# Side-chain swaps in a minibinder against a DUF3305 domain-containing protein

The target was a DUF3305 domain-containing protein.

Target sequence: MSDAFATPDTLHIRVAVVAERRPATSPWADHVWRVVEVLEDAPEAPPWTELRHEAGRSLFLAGHATISLHPTDTDNYKHNLEGPDPRIWVVLRAADAPPGMMLHLVTLDPGEAHLYADVGNDTLESLPLPAFLHRPALDFIARHHKERGFHKRRRDRADPEALARRRPGEEGP

Starting binder: MTPAEIKSAIKSKYLKSLIEAQVYKATGDLDVLDALKKTAAEALDLVDSGEAKSYAEQLKDPNISPKKALATALKGFDILAKQ

This is the structural model for those sequences.
């Protein structure tokens, strides 16, 4: 195990992120950034390649990123995908290099995303989950997610035998 | 497809084709040009406009020259940007 941060069952999905820069309407900032879209199968190009400029608004390829889905986090993906408004989150981070931003994170995990909601140099954006991600995410959840019903009750009693049995645990309906 | 799904598909394909166009301009890679033609034509086919469909048909022409293909895609972008 040369990489303690990943398991053999981690799913990696390569995506491209498009961002827009517009002039600010506030005296406190020169520009307003937003994430416009997350794309499948875009060709590789340098981060922040300008795609189009019109009337002071610029579209950029912010860059490519890898979405990582971990088997231990399937509860979080399931919560997102089975809710009424499945989302994808993108974190942009202030950077010294032009254009002043970098692409930091793309995630399907709302808990991971919200770690960045109140970080001063970070901008957390959300979009509707792109259609191309629904099936891979649902398939991943189906493959790795296990119900936790009965094990949950036995954990409350601090029973060593219950802890030993949590792996094969009883599954819900 | 619903109108919302059509609008979303147009937006996604348009943005992907912008990336393909920039990569082709930088590299001259004909495989990227082929991807641009396909992606742009698919987006233009979803627009309810005779002009958009005419550009899509030009991009599908197997004999279109690389110079004409890029020029046609760029004209198509002006339509797609307004969607």
């Amino acid at each position: 195990m040369s990489d303690a941060f990943a398991t053999p069952d981690t799913l990696h999905i390569r995506v491209a992120v498009v961002a827009e820069r517009r002039p600010a309407t506030s005296p406190w900032a020169d520009h307003v950034w937003r994430v416009v879209e997350v794309l499948e199968d875009a060709p590789e190009a340098p981060p922040w390649t300008e795609l189009r400029h019109e009337a002071g608004r610029s579209l950029f390829l912010a860059g490519h990123a890898t979405i990582s889905l971990h088997p231990t986090d399937t509860d979080n993906y399931k919560h997102n995908l089975e809710g009424p408004d499945p989302r994808i989150w993108v974190v942009l981070r202030a950077a010294d290099a032009p254009p002043g931003m970098m692409l930091h994170l793309v995630t399907l995990d709302p808990g991971e995303a919200h770690l960045y909601a109140d970080v001063g140099n970070d901008t957390l954006e959300s979009l509707p989950l792109p259609a191309f991600l629904h099936r891979p995410a649902l398939d991943f959840i189906a493959r790795h997610h296990k119900e936790r019903g009965f094990h949950k009750r036995r954990r409350d009693r601090a029973d060593p035998e219950a802890l030993a049995r949590r792996r094969p645990g009883e599954e819900g309906p | 497809m619903t109108p919302a799904e059509i609008k979303s598909a147009i937006k996604s394909k348009y943005l992907k084709s912008l990336i393909e166009a920039q990569v082709y301009k930088a590299t001259g890679d004909l495989d990227v040009l082929d991807a641009l033609k396909k992606t742009a034509a698919e987006a233009l086919d979803l627009v309810d406009s005779g002009e958009a469909k005419s550009y899509a048909e030009q991009l599908k022409d197997p004999n279109i020259s690389p110079k004409k293909a890029l020029a046609t895609a760029l004209k198509g972008f002006d339509i797609l940007a307004k969607q």

All structures and outcomes were computed rather than measured, with each effect judged by comparing predicted interfaces.

## L18M

Leu18, in the binder's first helix, lay against target Leu51 and was swapped for methionine. The mutant came out behind the starting design in the prediction. Met18 only grazed target Leu51, Arg52 and Leu59, and binder Asp78 lost its salt bridge to Arg52. Branched leucine probably fitted this patch more snugly than flexible methionine.

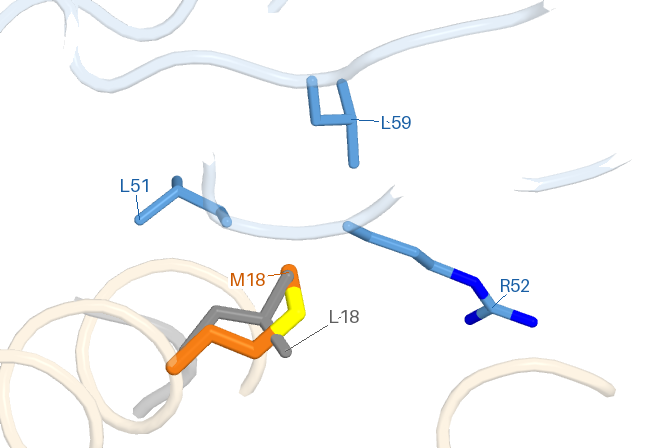
L18M, with the old side chain in gray, the new one in orange, and target Leu51, Arg52 and Leu59 in blue. The close-ups each come from a single predicted structure, whose polar contacts are dashed; some don't hold up in repeat predictions, and the text doesn't count them.

## S12A

Alanine replaced binder Ser12, a first-helix residue hydrogen-bonded to target Glu37. Computed binding was essentially unchanged, and the swap was not kept. Ala12 lacked that bond and merely brushed target Leu39, suggesting that the serine hydroxyl contributed little.

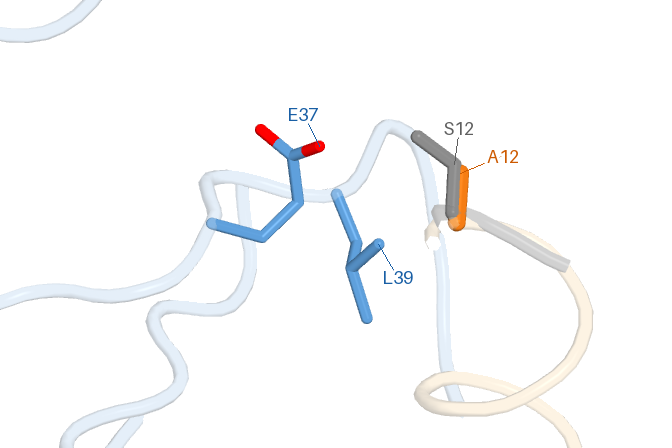
S12A beside target Glu37 and Leu39.

## Q22H

Further along the same helix, Gln22 rested on target Thr49 and Leu51 and was changed to histidine. The prediction placed this mutant level with the running best, so glutamine stayed. His22 made only faint contact with target Glu50 and Leu51, while binder Lys16 gained packing against target Leu39, perhaps in compensation.

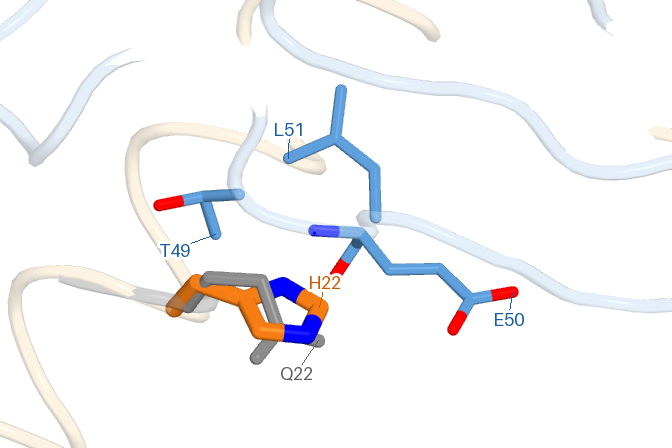
Q22H with target Thr49, Glu50 and Leu51.

## Y14D

Binder Tyr14, which hydrogen-bonded from the first helix to target Arg52, became aspartate. Computed binding fell sharply. The binder could not be placed reliably, so no new contacts could be read. Although aspartate can pair with arginine, it may have lacked the reach or aromatic surface needed here.

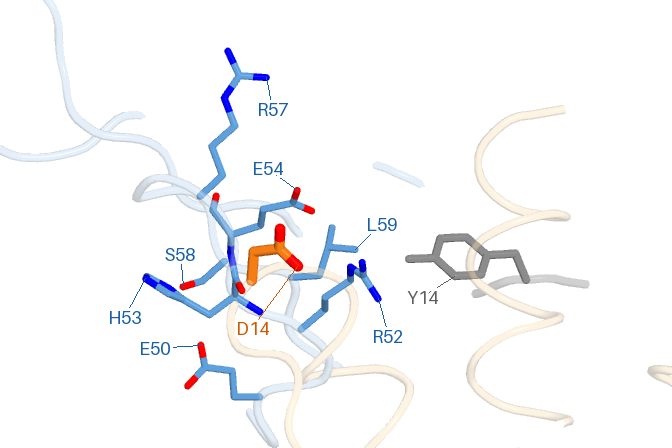
Y14D laid onto the earlier design's pose, near target residues including Glu50, Arg52 and Leu59.

## S12I

Binder Ser12, the hydrogen-bond partner of target Glu37, was swapped for isoleucine. This mutant came out ahead in the prediction and became the running best. Ile12 packed against Glu37 and Leu39 on a target strand. Its larger nonpolar side chain probably covered surface that serine and alanine could scarcely reach.

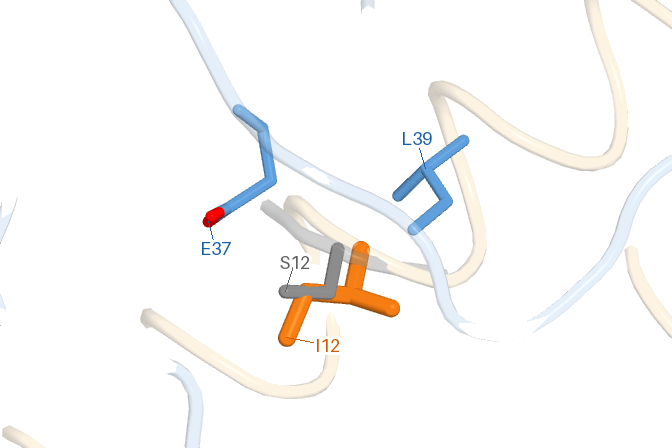
S12I beside target Glu37 and Leu39.

## S17A

Ser17, in the binder's first helix, had no consistent contact with the target and was replaced by alanine. Computed binding held steady, and serine was retained. Ala17 likewise found no lasting partner, as expected of a position outside the interface.

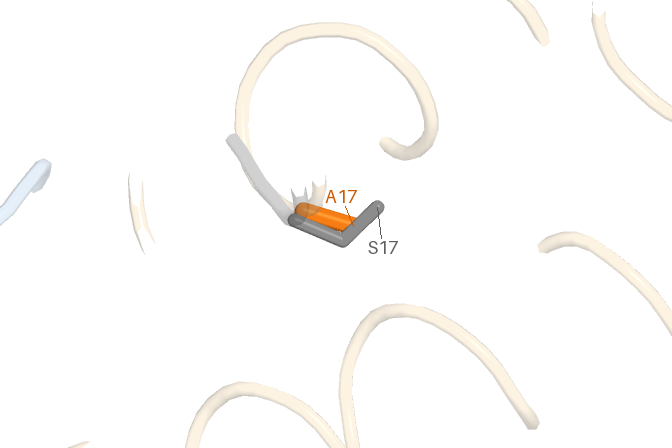
S17A, with no target residue near enough to be drawn.

## Y14Q

Glutamine took the place of binder Tyr14, which was hydrogen-bonded to target Arg52. The prediction put the mutant far behind the running best and gave no dependable binding arrangement. Together with the aspartate result, this suggested that polarity alone could not stand in for tyrosine.

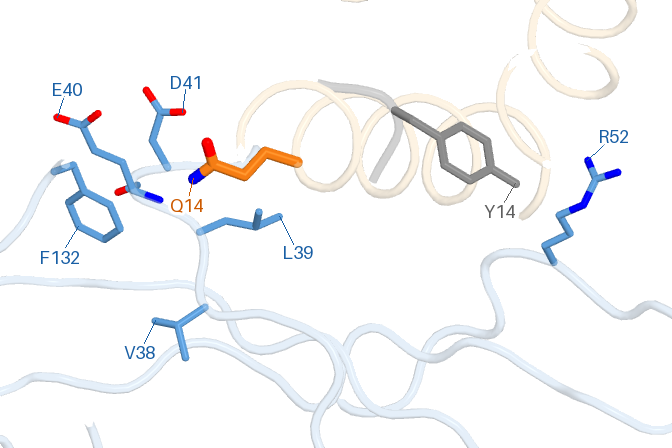
Y14Q superimposed on the earlier design's pose, with target residues including Leu39, Asp41 and Arg52.

## K16L, E20Q and F77K

This mutant changed binder Lys16 to leucine, Glu20 to glutamine and fourth-helix Phe77 to lysine. The first two had leaned on target loop residues Asp41 and Pro43, respectively, while Phe77 had skimmed target Arg52. Computed binding dropped steeply, and the binder's placement became uncertain. A new positive charge near Arg52 may have been unfavorable, but no swap was tested alone.

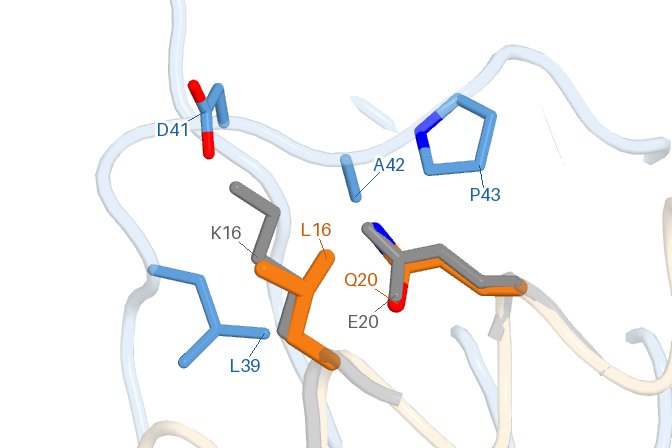
K16L and E20Q laid onto the earlier design's pose, with target Leu39, Asp41, Ala42 and Pro43.

## L18K, E20L and A81M

Binder Leu18, set against target Leu51, became lysine; binder Glu20, against target Pro43, became leucine; and binder Ala81, lightly touching target Arg52, became methionine. The combination came out far behind in the prediction. The binder sat differently, with Lys18 grazing Pro43, Leu20 lying on Leu51 and Met81 lacking a stable partner. Putting a charge on a hydrophobic contact may have driven the shift, although the effects could not be separated.

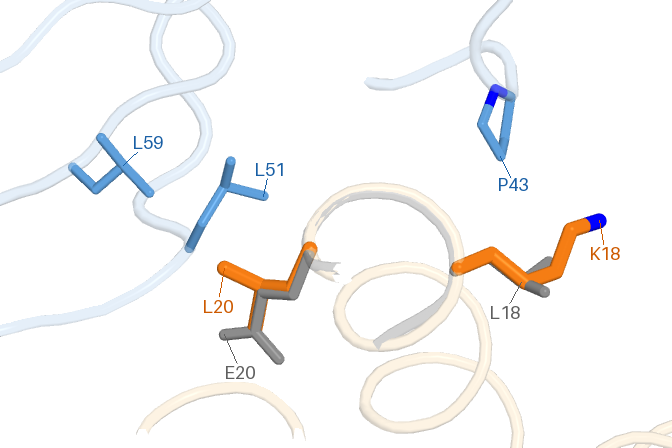
L18K and E20L with target Pro43, Leu51 and Leu59, the old binder laid onto the new pose.

## Y14F, L15I and K16L

Binder Tyr14, Leu15 and Lys16 became phenylalanine, isoleucine and leucine. The tyrosine had bonded to target Arg52, Leu15 had covered target Val18 and Glu37, and the lysine had met target Asp41. Computed binding went down. In a changed pose, Phe14 had no consistent contact, Ile15 rested on target Pro43 and Leu51, and Leu16 on target Leu51 and Arg52. Loss of the tyrosine hydroxyl was one possible cause, but either neighboring swap could have contributed.

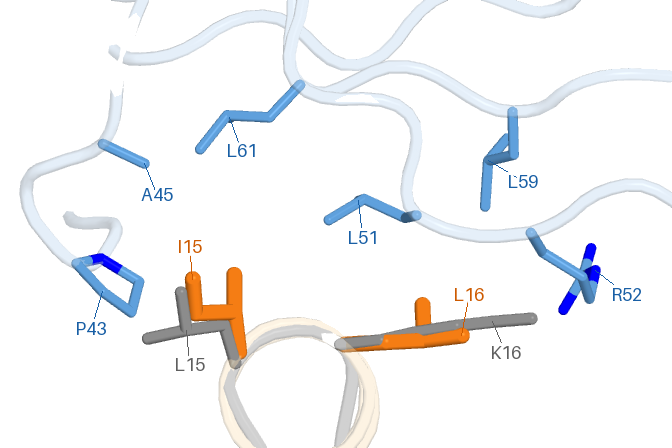
L15I and K16L near target residues including Pro43, Leu51 and Arg52, the old binder laid onto the new pose.

## E20D

Binder Glu20, which lay against target Pro43, was shortened to aspartate. The mutant fell behind in the prediction. Asp20 hardly reached Pro43, although binder Leu18 gained contact with target Arg52. Because the charge was preserved, the missing methylene group was the likely cause.

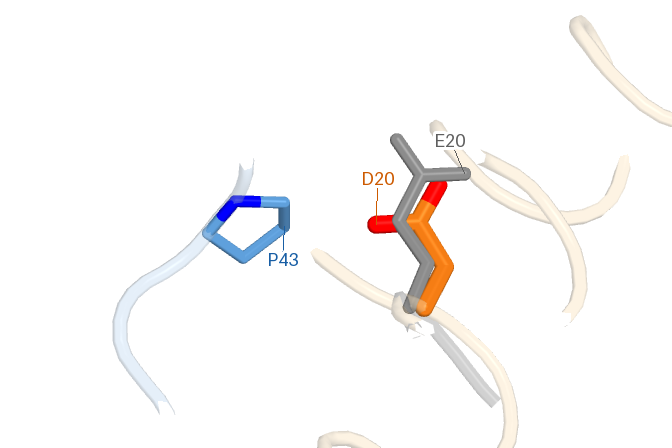
E20D next to target Pro43.

## M1S, E20M and D31K

Binder Glu20, resting on target Pro43, became methionine. Two binder residues without steady target contacts changed alongside it, Met1 to serine and second-helix Asp31 to lysine. Computed binding went up, and all three swaps joined S12I in the running best.

Met20 still lay on Pro43, while Ser1 and Lys31 remained unengaged. Binder Lys16 gained a hydrogen bond to the backbone of target Glu40, and binder Val23 lost its packing against Pro43. Methionine may have suited the nonpolar proline ring, but the gain could not be assigned to one swap.

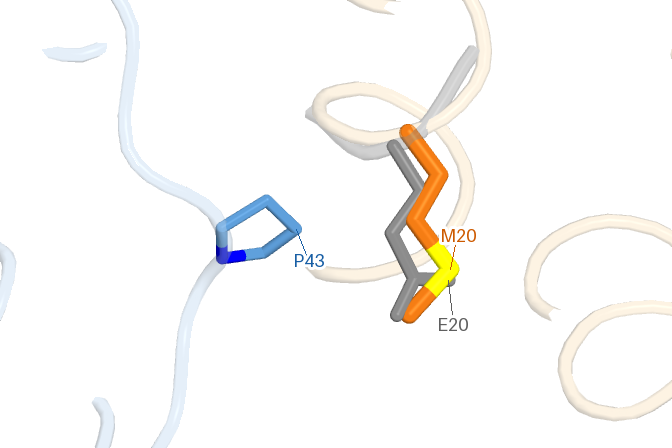
E20M next to target Pro43.

## I12S

Binder Ile12, now in contact with target Leu39, was returned to serine. The prediction showed no clear difference, and isoleucine stayed. Ser12 only brushed Leu39, and binder Lys11 lost a salt bridge to target Glu37, but binder Leu15 and Lys16 both settled against Leu39. These neighbors may have compensated, making isoleucine less important in this background.

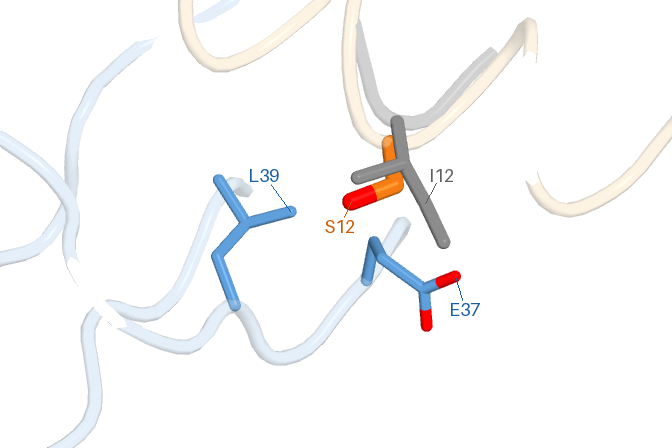
I12S beside target Glu37 and Leu39.

## Y14Q, L15Y and F77N

Binder Tyr14, bonded to target Arg52, became glutamine, and binder Phe77, which grazed the same arginine, became asparagine. Binder Leu15, lying on target Glu37, became tyrosine. The result was a large fall in computed binding.

Gln14 scarcely met Arg52, although Asn77 hydrogen-bonded to it. Tyr15 spread over target Val18, Val36, Glu37 and Leu59, while binder Lys11 lost both its bond to the Val36 backbone and its salt bridge to Glu37. The added contacts apparently could not offset those lost at Tyr14 and Lys11.

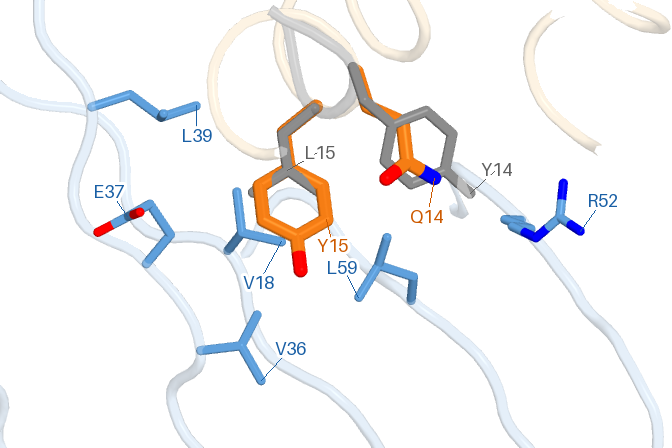
L15Y and Y14Q among target Val18, Val36, Glu37, Leu39, Arg52 and Leu59.

## A81L

Ala81, in the binder's fourth helix, touched target Arg52 only lightly and was enlarged to leucine. The mutant drew level in the prediction and was not carried forward. Leu81 did pack against Arg52, but this seemed to add little at an arginine already held by binder Tyr14 and Asp78.

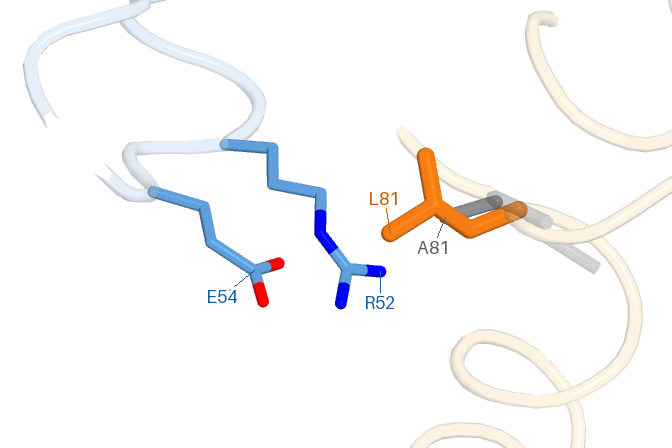
A81L with target Arg52 and Glu54.

## M20E, S54N and D61N

Binder Met20, on target Pro43, reverted to glutamate. Asparagine replaced both Ser54 in the binder's third helix and Asp61 in a binder loop, neither of which had a steady target contact. Computed binding stayed about the same, leaving the running best in place.

Glu20 kept the Pro43 contact, and neither asparagine engaged the target. Binder Lys16 traded its bond to the target Glu40 backbone for packing against target Asp41, while binder Ile19 and Val23 regained contact with target Ala42 and Pro43, respectively. Methionine therefore seemed dispensable, at least alongside these other swaps.

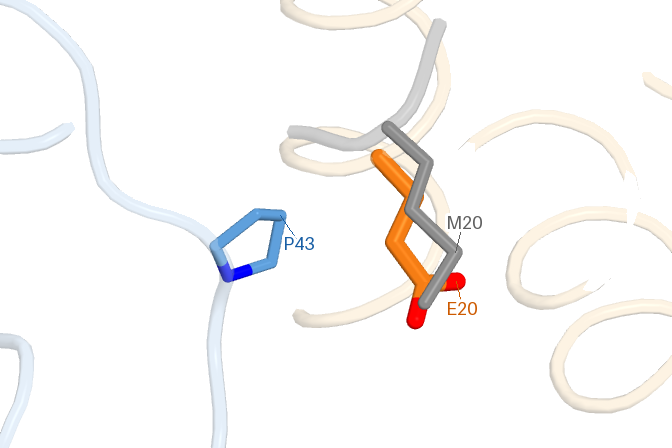
M20E next to target Pro43.

## The design carrying M1S, S12I, E20M and D31K

The overall best design came out ahead of the start in the prediction, and its interface was modelled with confidence.

Final binder: STPAEIKSAIKIKYLKSLIMAQVYKATGDLKVLDALKKTAAEALDLVDSGEAKSYAEQLKDPNISPKKALATALKGFDILAKQ

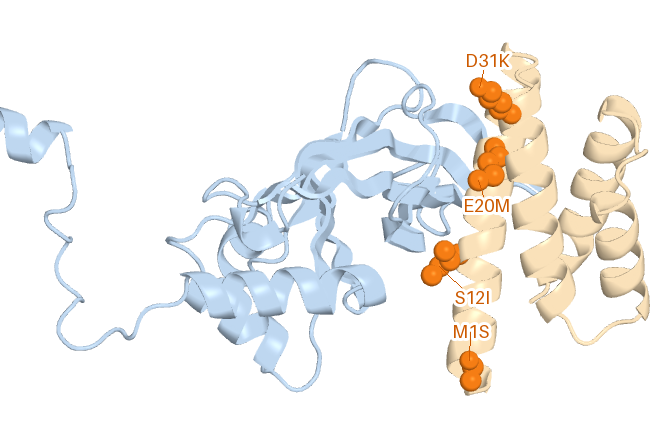
The final complex, with the target in pale blue, the binder in pale orange and the side chains changed by M1S, S12I, E20M and D31K as orange spheres.

The predictions favored an interface carried by the binder's first helix, supported by a salt bridge from fourth-helix Asp78 to target Arg52. The clearest preference was for binder Tyr14, hydrogen-bonded to that arginine, since every mutant lacking it came out behind. Binder lysines supplied further polar contacts, Lys11 to target Glu37 and the Val36 backbone, and Lys16 to the target Glu40 backbone.

For packing, the favored design set binder Leu15 against target Glu37 and gathered binder Leu18, Ile19 and Gln22 around target Leu51. Histidine was tolerated at position 22, whereas Lys11, Ile19 and Asp78 were never swapped, so their roles rested on modelled contacts alone. Isoleucine at binder position 12 covered target Leu39, with a benefit that depended on background. Binder position 20 appeared to need enough length to reach target Pro43, as methionine and glutamate had.

The predictions argued against smaller polar residues at binder position 14, methionine at 18 and aspartate at 20. Lysine at 18 and replacements of binder Leu15, Lys16 or Phe77 also warranted caution, although these were seen only in combinations.